The surface that the antibody Fv covered on gacHH, a Rho GTPase-activating protein from Dictyostelium discoideum, spanned helices and adjoining loops and mixed charged, polar and hydrophobic side chains. All structures and binding effects described here were computed, not measured.

Target sequence: SNKESLPFRRDVIEKVINHLRENSLDTEGIFRLSGNMESVRGIVKSFAHGEPNLSFEVHNISNALKHYLRSLDPPLIPYEFFLMLLDARKNEDAETIRNIFWKIPSDNRVVLTLLVDLMVKISENSNVNKMNSKNLSIVFGPTILKPRTPTLDRMALMTETQLQCGIIQTFIEDFHYIF

Starting design: VH: EVQLVESGGDLVQPGGSLRLSCAASGFTFSSYWMNWVRQAPGKGLEWVSFISDDSSVIYYADSVKGRFTISRDNAKKSLYLQMTSLRAEDTAVYYCARDDWEYFDLWGQGTLVTVSS VL: EIVMTQSPATLSVSPGERATLSCRASQSVGSDLAWYQQKPGQAPRRLIYGASTRATGIPARFSGSGSGTEFTLTISSLQSEDFAIYYCQQYYDWPLTFGGGTKVEIK

Predicted starting complex, target first:
């Protein structure tokens, strides 16, 4: 809903990601398992107000970050990059994906770099936390990469979703090349 | 007790429609990704569809794309499969399956869909 | 689509003996492979995930091995309750696909 759009706060997102880097790498199902919804809503409010409250169990914080990023308008990866990234993924063209990433505005790039670095570290410990790059791509694909105008064609939507997830998976697996 | 219970299987004519339901109990349904898997009589298992916990990611097998729609209602702890344009080859027992990192740790007992003129 | 091929289709084994079931993927699936047991009239039951990790509550006589394209399920001493159909499933890539099954029956 437009009423629930939240402001982009780079400093807040950085603090939350740093907290998760220190506290979540051994947590089973991080970003996939639910938190307490009432707590999550409160934490999201604290992010939106610029004063992140991180005194909660780690699943509540990870869910709050996920919901906060989902509520950004424009999304973390601005709308104008959506079709370019999907096309590059369809062609399996990591070089073009890298070139597009470096055209993203610098504040968004910094946050995206920190977020994907967190995902890389989580996936490197997937024997413990059970979250590999494919699982993380399902969580974050539609969260941070979305079209300005969603399609109503169900077949086109399925294809777009696969490509959205594929782009995030590429970011994680080719992190050192792209970032 | 942790369980999944499917319902809605029936005998339908080719071209008909049917809605399957799966009721979950004993676990936090909203935390889990869910799937439908089917098994034609005397045949093997075939994955049909996937839905993520918040419905933001949905996949279908090619054999059902455009005809089947997976959905969920987390408040009612229920998973659904809306089937349209049914064909004889859709005849199967349909299982609701809980996703545990893309393999299935909990299955229902299944519900039989028969498509016959 | 990744095709999973199971062999043999039917395996006749005496109680107490070892059963060895094979599963081959048409391309590498790493270790993203699960095994299921299905008895007549019942839903499948997960035995193994990650190619070799036994699910909670699964007896030690069940073991899985392999990676890439070649996988094996071994039942080291067949019990009466182990006569069933066994399916492998890859979860490396969409669509998720199952093998055709191996029926383990009493000799």
């Amino acid at each position: 809903s437009n009423k629930e759009s939240l402001p982009f706060r780079r400093d807040v997102i950085e603090k939350v990601i740093n907290h998760l880097r220190e506290n979540s790498l051994d947590t089973e199902g991080i970003f996939r398992l639910s938190g307490n919804m009432e707590s999550v809503r409160g934490i999201v409010k604290s992010f939106a107000h610029g004063e992140p409250n991180l005194s909660f169990e780690v699943h509540n914080i990870s869910n709050a970050l996920k919901h906060y990023l989902r509520s950004l308008d424009p999304p973390l990866i601005p709308y104008e990059f959506f079709l370019m990234l999907l096309d590059a993924r369809k062609n399996e063209d990591a070089e073009t994906i890298r070139n597009i990433f470096w055209k993203i505005p610098s504040d968004n790039r910094v946050v995206l770099t920190l977020l994907v670095d967190l995902m890389v570290k989580i996936s490197e410990n997937s024997n413990v936390n059970k979250m590999n790059s494919k699982n993380l791509s399902i969580v974050f694909g539609p969260t941070i990469l979305k079209p300005r105008t969603p399609t109503l064609d169900r077949m086109a939507l399925m294809t777009e979703t696969q490509l959205q997830c594929g782009i995030i998976q590429t970011f994680i697996e080719d992190f050192h090349y792209i970032f | 007790e942790v369980q999944l219970v499917e319902s809605g299987g029936d005998l339908v004519q080719p071209g008909g429609s049917l809605r399957l339901s799966c009721a979950a109990s004993g676990f936090t349904f909203s935390s889990y990704w869910m799937n439908w898997v089917r098994q034609a009589p005397g045949k093997g298992l075939e994955w049909v569809s996937f839905i993520s916990d918040d419905s933001s990611v949905i996949y279908y097998a090619d054999s059902v794309k455009g005809r089947f729609t997976i959905s969920r209602d987390n408040a009612k702890k229920s998973l659904y499969l809306q089937m349209t344009s049914l064909r004889a080859e859709d005849t199967a027992v349909y299982y609701c399956a809980r996703d545990d990192w893309e393999y299935f740790d909990l299955w229902g007992q299944g519900t039989l869909v028969t498509v016959s003129s | 689509e990744i095709v999973m091929t199971q062999s043999p289709a039917t395996l006749s084994v005496s109680p107490g003996e070892r059963a060895t079931l094979s599963c081959r993927a048409s391309q590498s699936v790493g270790s993203d492979l699960a095994w299921y047991q299905q008895k007549p009239g019942q839903a499948p039951r997960r035995l193994i995930y990650g190619a070799s990790t036994r699910a909670t509550g699964i007896p030690a006589r069940f073991s899985g091995s392999g990676s890439g394209t070649e996988f094996t399920l071994t039942i080291s001493s067949l019990q009466s309750e182990d006569f069933a159909i066994y399916y492998c499933q890859q979860y490396y890539d969409w669509p998720l696909t199952f093998g055709g099954g191996t029926k383990v029956e009493i000799k």

Binder residues carry HC or LC for the heavy or light chain, and unprefixed residues belong to the target. Numbering runs sequentially along each chain, not by an antibody scheme. Each step was compared with the reference, the best design up to that point.

Step 1 was HC S31->T + HC F50->W + HC D100->E + LC L96->P. The complex was predicted to be tighter than the starting one, and the variant became the reference. HC T31 lost serine's hydrogen bond to S34, while HC W50 lay against I138 as phenylalanine had. HC E100 still only grazed R32, and LC 96 had no lasting contact either way. Elsewhere, the HC I58 backbone gained a hydrogen bond to Q162, HC E102 settled against N135, and HC D54 lost its salt bridge to R70. No single change could be credited.

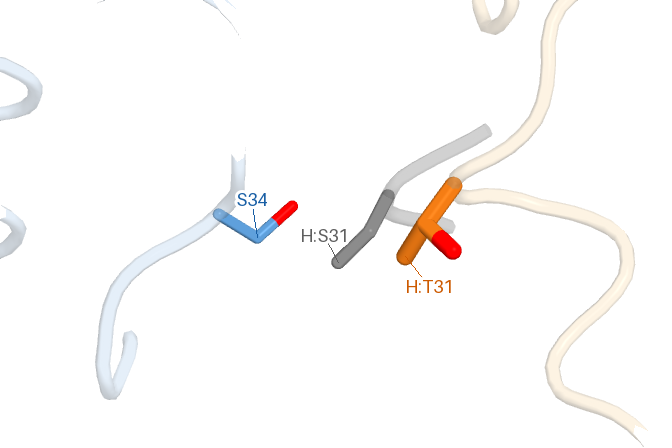
HC S31->T beside target S34, with the old side chain gray, the new one orange and the target blue. Dashes in these pictures mark polar contacts in a single prediction; the text follows the consensus of the predictions, so the two can differ.

Step 2 tried HC I58->Y + HC Y59->T + HC W101->Q + HC E102->S; predicted binding dropped sharply, and the reference stood. The variant could not be placed reliably on the target, leaving only the old contacts as evidence. In CDR-H3, HC W101 had covered E28, G29, R32, L33 and K130, while HC E102 had paired with K134 and hydrogen-bonded to N132 and N135. Both CDR-H2 residues had engaged Q162. Removing these aromatic surfaces and a complementary charge together probably cost too much.

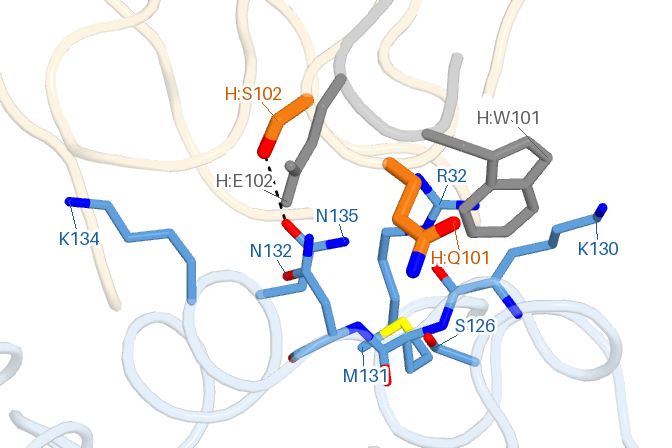
HC W101->Q + HC E102->S, with target residues including R32, K130, N132, K134 and N135.

In step 3, the modelled grip of the HC W50->F + HC E100->K + LC G30->R + LC G50->D variant tightened, and all four changes were kept. LC D50 in CDR-L2 formed a salt bridge with K130, which glycine had not reached. The restored HC F50 still met I138, HC K100 and LC R30 made no stable contact, and the HC I58 bond to Q162 disappeared. Engaging K130 plausibly helped, though it was not tested alone.

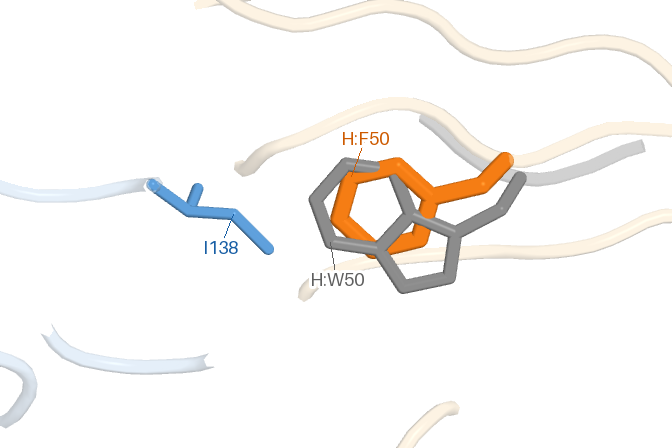
HC W50->F beside target I138.

Step 4, HC E102->D, gave a complex computed to be tighter than the reference and was carried forward. The shorter acid kept the hydrogen bond to N135 but gave up the one to N132 and its packing against K134 and N135. Next door, HC W101 gained a hydrogen bond to E28. Since HC 102 itself lost contacts, the benefit may have come from a better seating of CDR-H3.

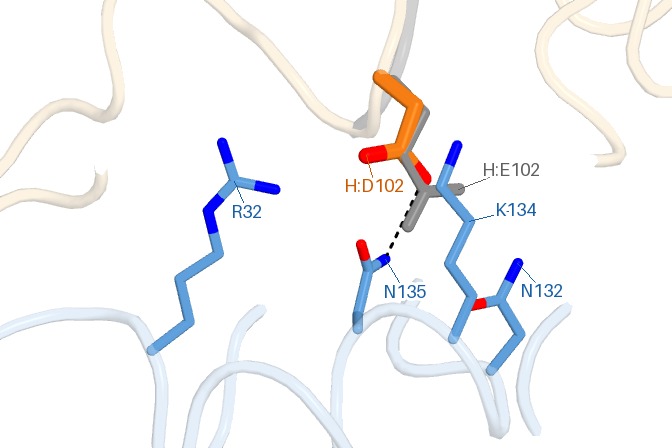
HC E102->D among target R32, N132, K134 and N135.

Step 5 tried LC R30->K; binding held steady in the model, and the change was not kept. Neither basic side chain at this CDR-L1 position held on to the target. The HC I58 bond to Q162 returned, while HC S56 left P142 and the LC Y91 backbone lost its hydrogen bond to K134.

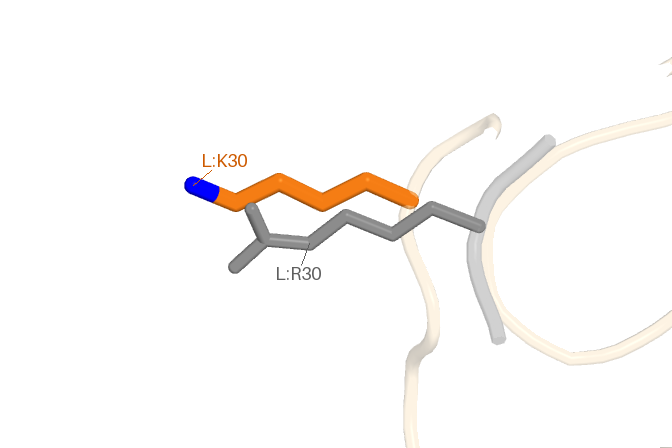
LC R30->K, with no target residue near enough to draw.

In step 6, the predicted grip of the LC A34->N variant loosened, so alanine stayed. Neither residue at this CDR-L1 site made lasting contact, and the only new interaction was a salt bridge from HC D102 to K134. The contacts did not explain the loss.

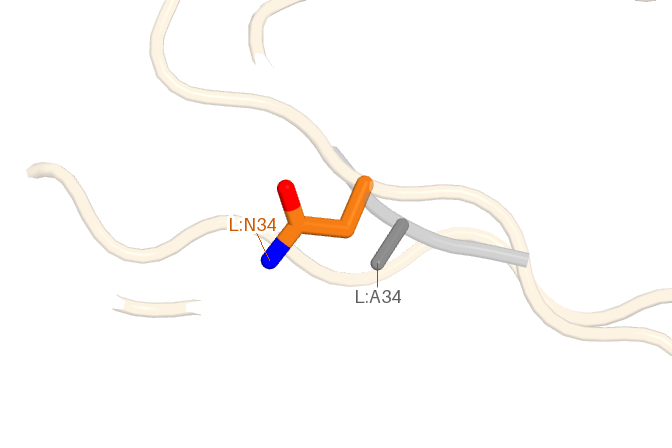
LC A34->N, with no target residue in drawing range.

Step 7, HC G66->D + HC L106->I, gave a complex predicted to be about as tight as the reference and was set aside. In the framework, HC D66 rested against M155, which glycine had only brushed, while HC 106 stayed out of the interface. HC Y59 reached I138, the HC F68 backbone bonded to R154, and HC D102 paired with K134. Those gains may have been offset as HC T69 stopped packing against R154 and HC D99 lost its backbone hydrogen bond to R32.

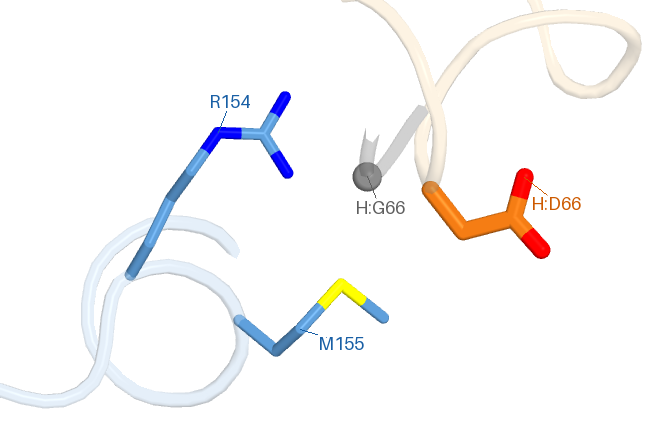
HC G66->D beside target R154 and M155.

Step 8 tried LC Y92->R; computed binding held about level, and the reference was unchanged. The CDR-L3 tyrosine had only skimmed K134, whereas arginine formed a salt bridge with E173. Other polar links appeared, including LC D32 to N132, but HC D99 lost its salt bridge to R32, and packing at P142 and R154 lapsed. New contacts seemed to have been traded for old ones.

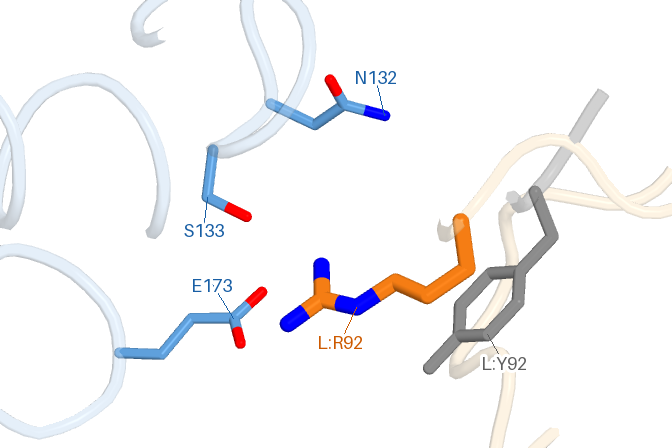
LC Y92->R with target N132, S133 and E173.

In step 9, the grip of the HC N35->H + HC G66->D + LC R30->K variant was predicted to tighten, making it the reference. HC D66 again met M155, the HC K65 and HC F68 backbones bonded to R154 as HC T69 packing there was lost, and HC D102 paired with K134. HC H35 and LC K30, like their predecessors, had no stable contact. The other two changes had appeared in neutral steps, which hinted at an indirect role for HC H35 in CDR-H1, but the combination could equally have been responsible.

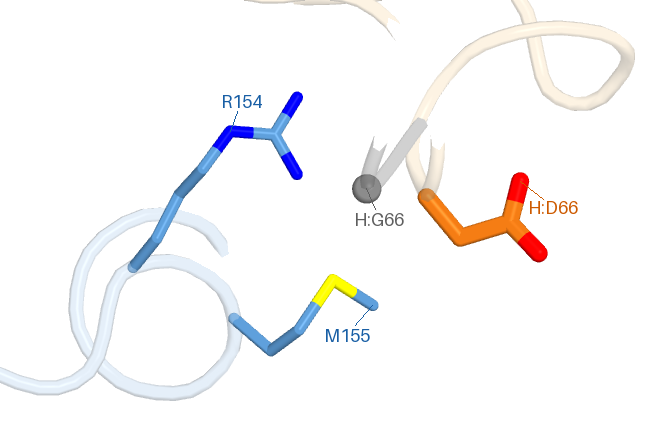
HC G66->D with target R154 and M155.

Step 10, HC W33->V + HC S56->F + HC W101->Q + LC Y91->Q, gave a complex expected to be far weaker than the reference and was discarded. No dependable binding geometry emerged. Previously, HC W33 in CDR-H1 had spanned R32, N135 and I138, HC S56 had touched P142, HC W101 had covered the loops around G29 and K130, and the LC Y91 backbone had bonded to K134. Valine and glutamine probably could not replace the broad tryptophan rings. HC W101->Q was shared with step 2, though neither step isolated it.

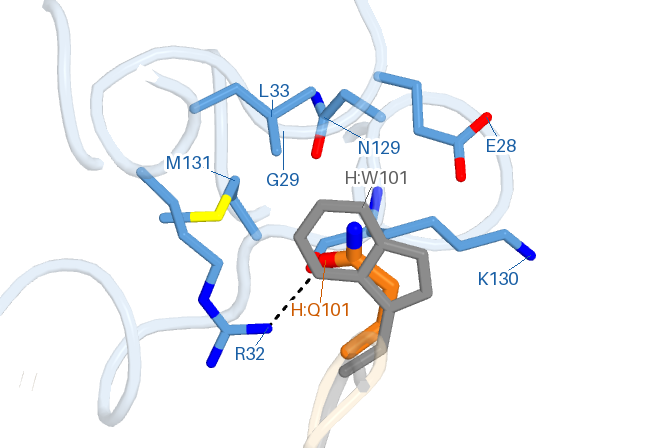
HC W101->Q with target residues including E28, G29, R32, L33 and K130.

Step 11 tried HC I58->T + HC D99->Y + LC Y91->Q + LC Y92->E + LC D93->P; modelled binding dropped, and none was kept. HC Y99 forfeited the salt bridge to R32, and LC Q91 lost the backbone bond to K134. LC E92 hydrogen-bonded to Q169 but brought its negative charge close to E173. HC 58 and LC 93 had little contact before or after. Poorer charge matching may have outweighed new hydrogen bonds from HC T31 to R32 and HC Y59 to K134.

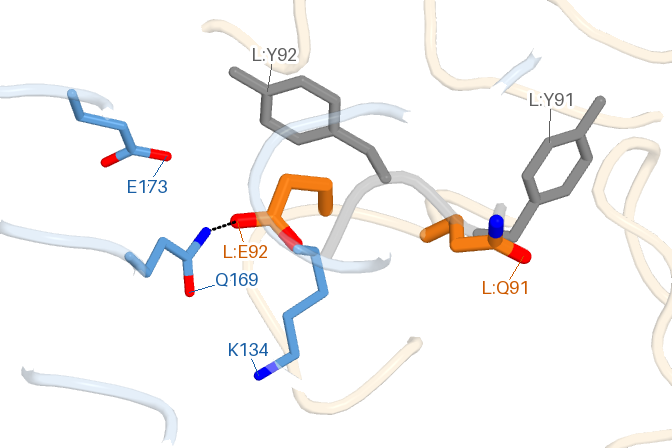
LC Y92->E + LC Y91->Q with target K134, Q169 and E173.

In step 12, the computed grip of the HC Y103->A + HC L106->I + LC A34->H + LC Y91->W + LC D93->E variant tightened, and the set was adopted. LC W91 in CDR-L3 preserved the backbone bond to K134 and added packing against K134 and I138. The other new residues made no lasting contact. HC D102 gained a hydrogen bond to N132, while HC D66 slipped off M155 and LC W94 off K134. A larger ring covering the lysine's aliphatic stem and the isoleucine was a plausible but unisolated cause.

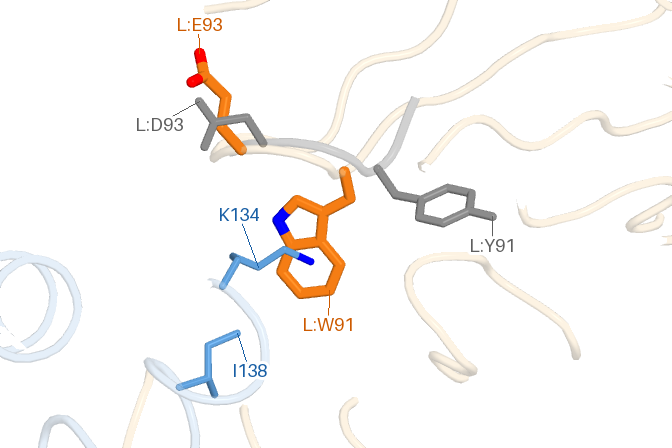
LC Y91->W + LC D93->E with target K134 and I138.

Step 13, HC D54->Q, left the complex about as tight as the reference in the prediction, and aspartate was retained. Its salt bridge from CDR-H2 to R70, present again in the reference, vanished with the neutral amide. Contacts from HC T31 to S34, HC S56 to P142 and HC Y60 to R154 also went. The charge pair apparently contributed little, perhaps because water competed for it.

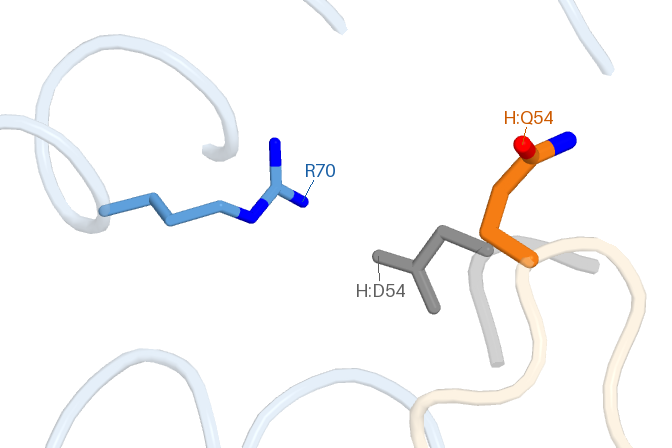
HC D54->Q beside target R70.

Step 14 tried HC R98->K + LC K30->R + LC D50->Y; predicted binding held steady, so the reference remained. LC Y50 lay against K130 in place of the salt bridge. LC R30 only brushed S123, E124 and S126, and HC 98 stayed out of contact. HC W101 lost its bond to E28 and its packing against R32, and HC K65 left M155.

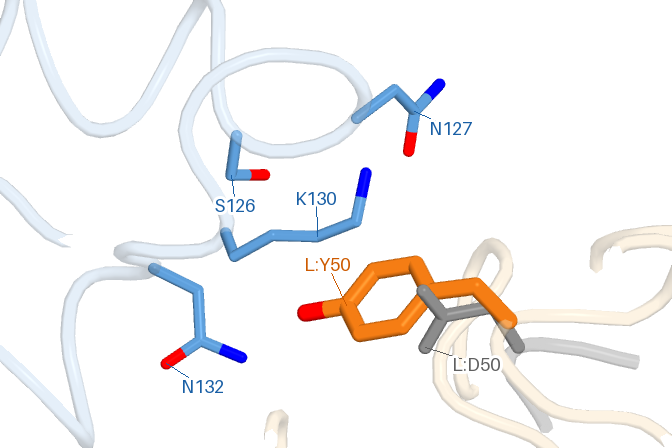
LC D50->Y with target S126, N127, K130 and N132.

In step 15, the modelled grip of the LC D50->Y variant tightened slightly, and the change was kept. Tyrosine now lay against both N127 and K130, with the same losses at HC W101 and HC K65 as in step 14. An aromatic face thus seemed to serve here at least as well as a charge pair, and the two accompanying changes in step 14 may have masked its small benefit.

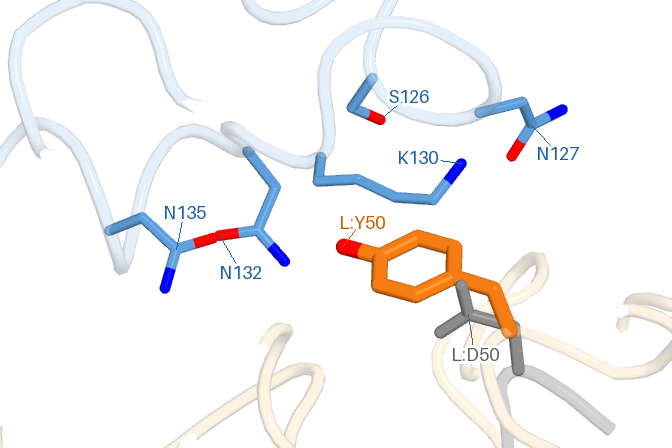
LC D50->Y with target S126, N127, K130, N132 and N135.

The step 15 design was the best overall and was predicted to bind far better than the start. It carried T31, H35, D66, K100, D102, A103 and I106 in HC, and K30, H34, Y50, W91, E93 and P96 in LC.

Final design: VH: EVQLVESGGDLVQPGGSLRLSCAASGFTFSTYWMHWVRQAPGKGLEWVSFISDDSSVIYYADSVKDRFTISRDNAKKSLYLQMTSLRAEDTAVYYCARDKWDAFDIWGQGTLVTVSS VL: EIVMTQSPATLSVSPGERATLSCRASQSVKSDLHWYQQKPGQAPRRLIYYASTRATGIPARFSGSGSGTEFTLTISSLQSEDFAIYYCQQWYEWPPTFGGGTKVEIK

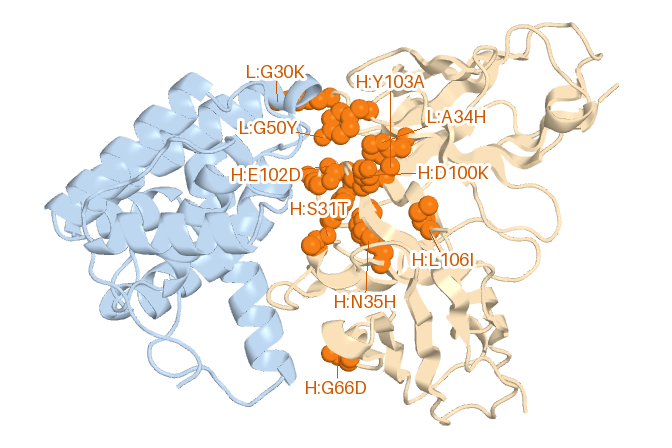
The whole final complex, with the target pale blue, the binder pale orange and side chains that differ from the start as orange spheres.

The predictions favored a binder that surrounded I138 with hydrophobic and aromatic side chains: HC W33, HC F50, HC V57, LC W91 and LC W94. They also favored a broad ring at HC 101 over the loops bearing E28, G29, L33 and K130, an acid at HC 99 facing R32, and the shorter acid, aspartate, at HC 102 beside K134 and N135. At LC 50 they preferred a side chain reaching K130, with tyrosine narrowly ahead of aspartate. HC Y59, HC Y60 and HC T69 extended the interface to Q162, M158 and R154.

The changes to avoid, by these predictions, were asparagine at LC 34 and sets that stripped out the HC W33 or HC W101 rings, or that removed the HC D99 charge while placing an acid near E173. Gaining a salt bridge to E173 or losing the one to R70 made little computed difference.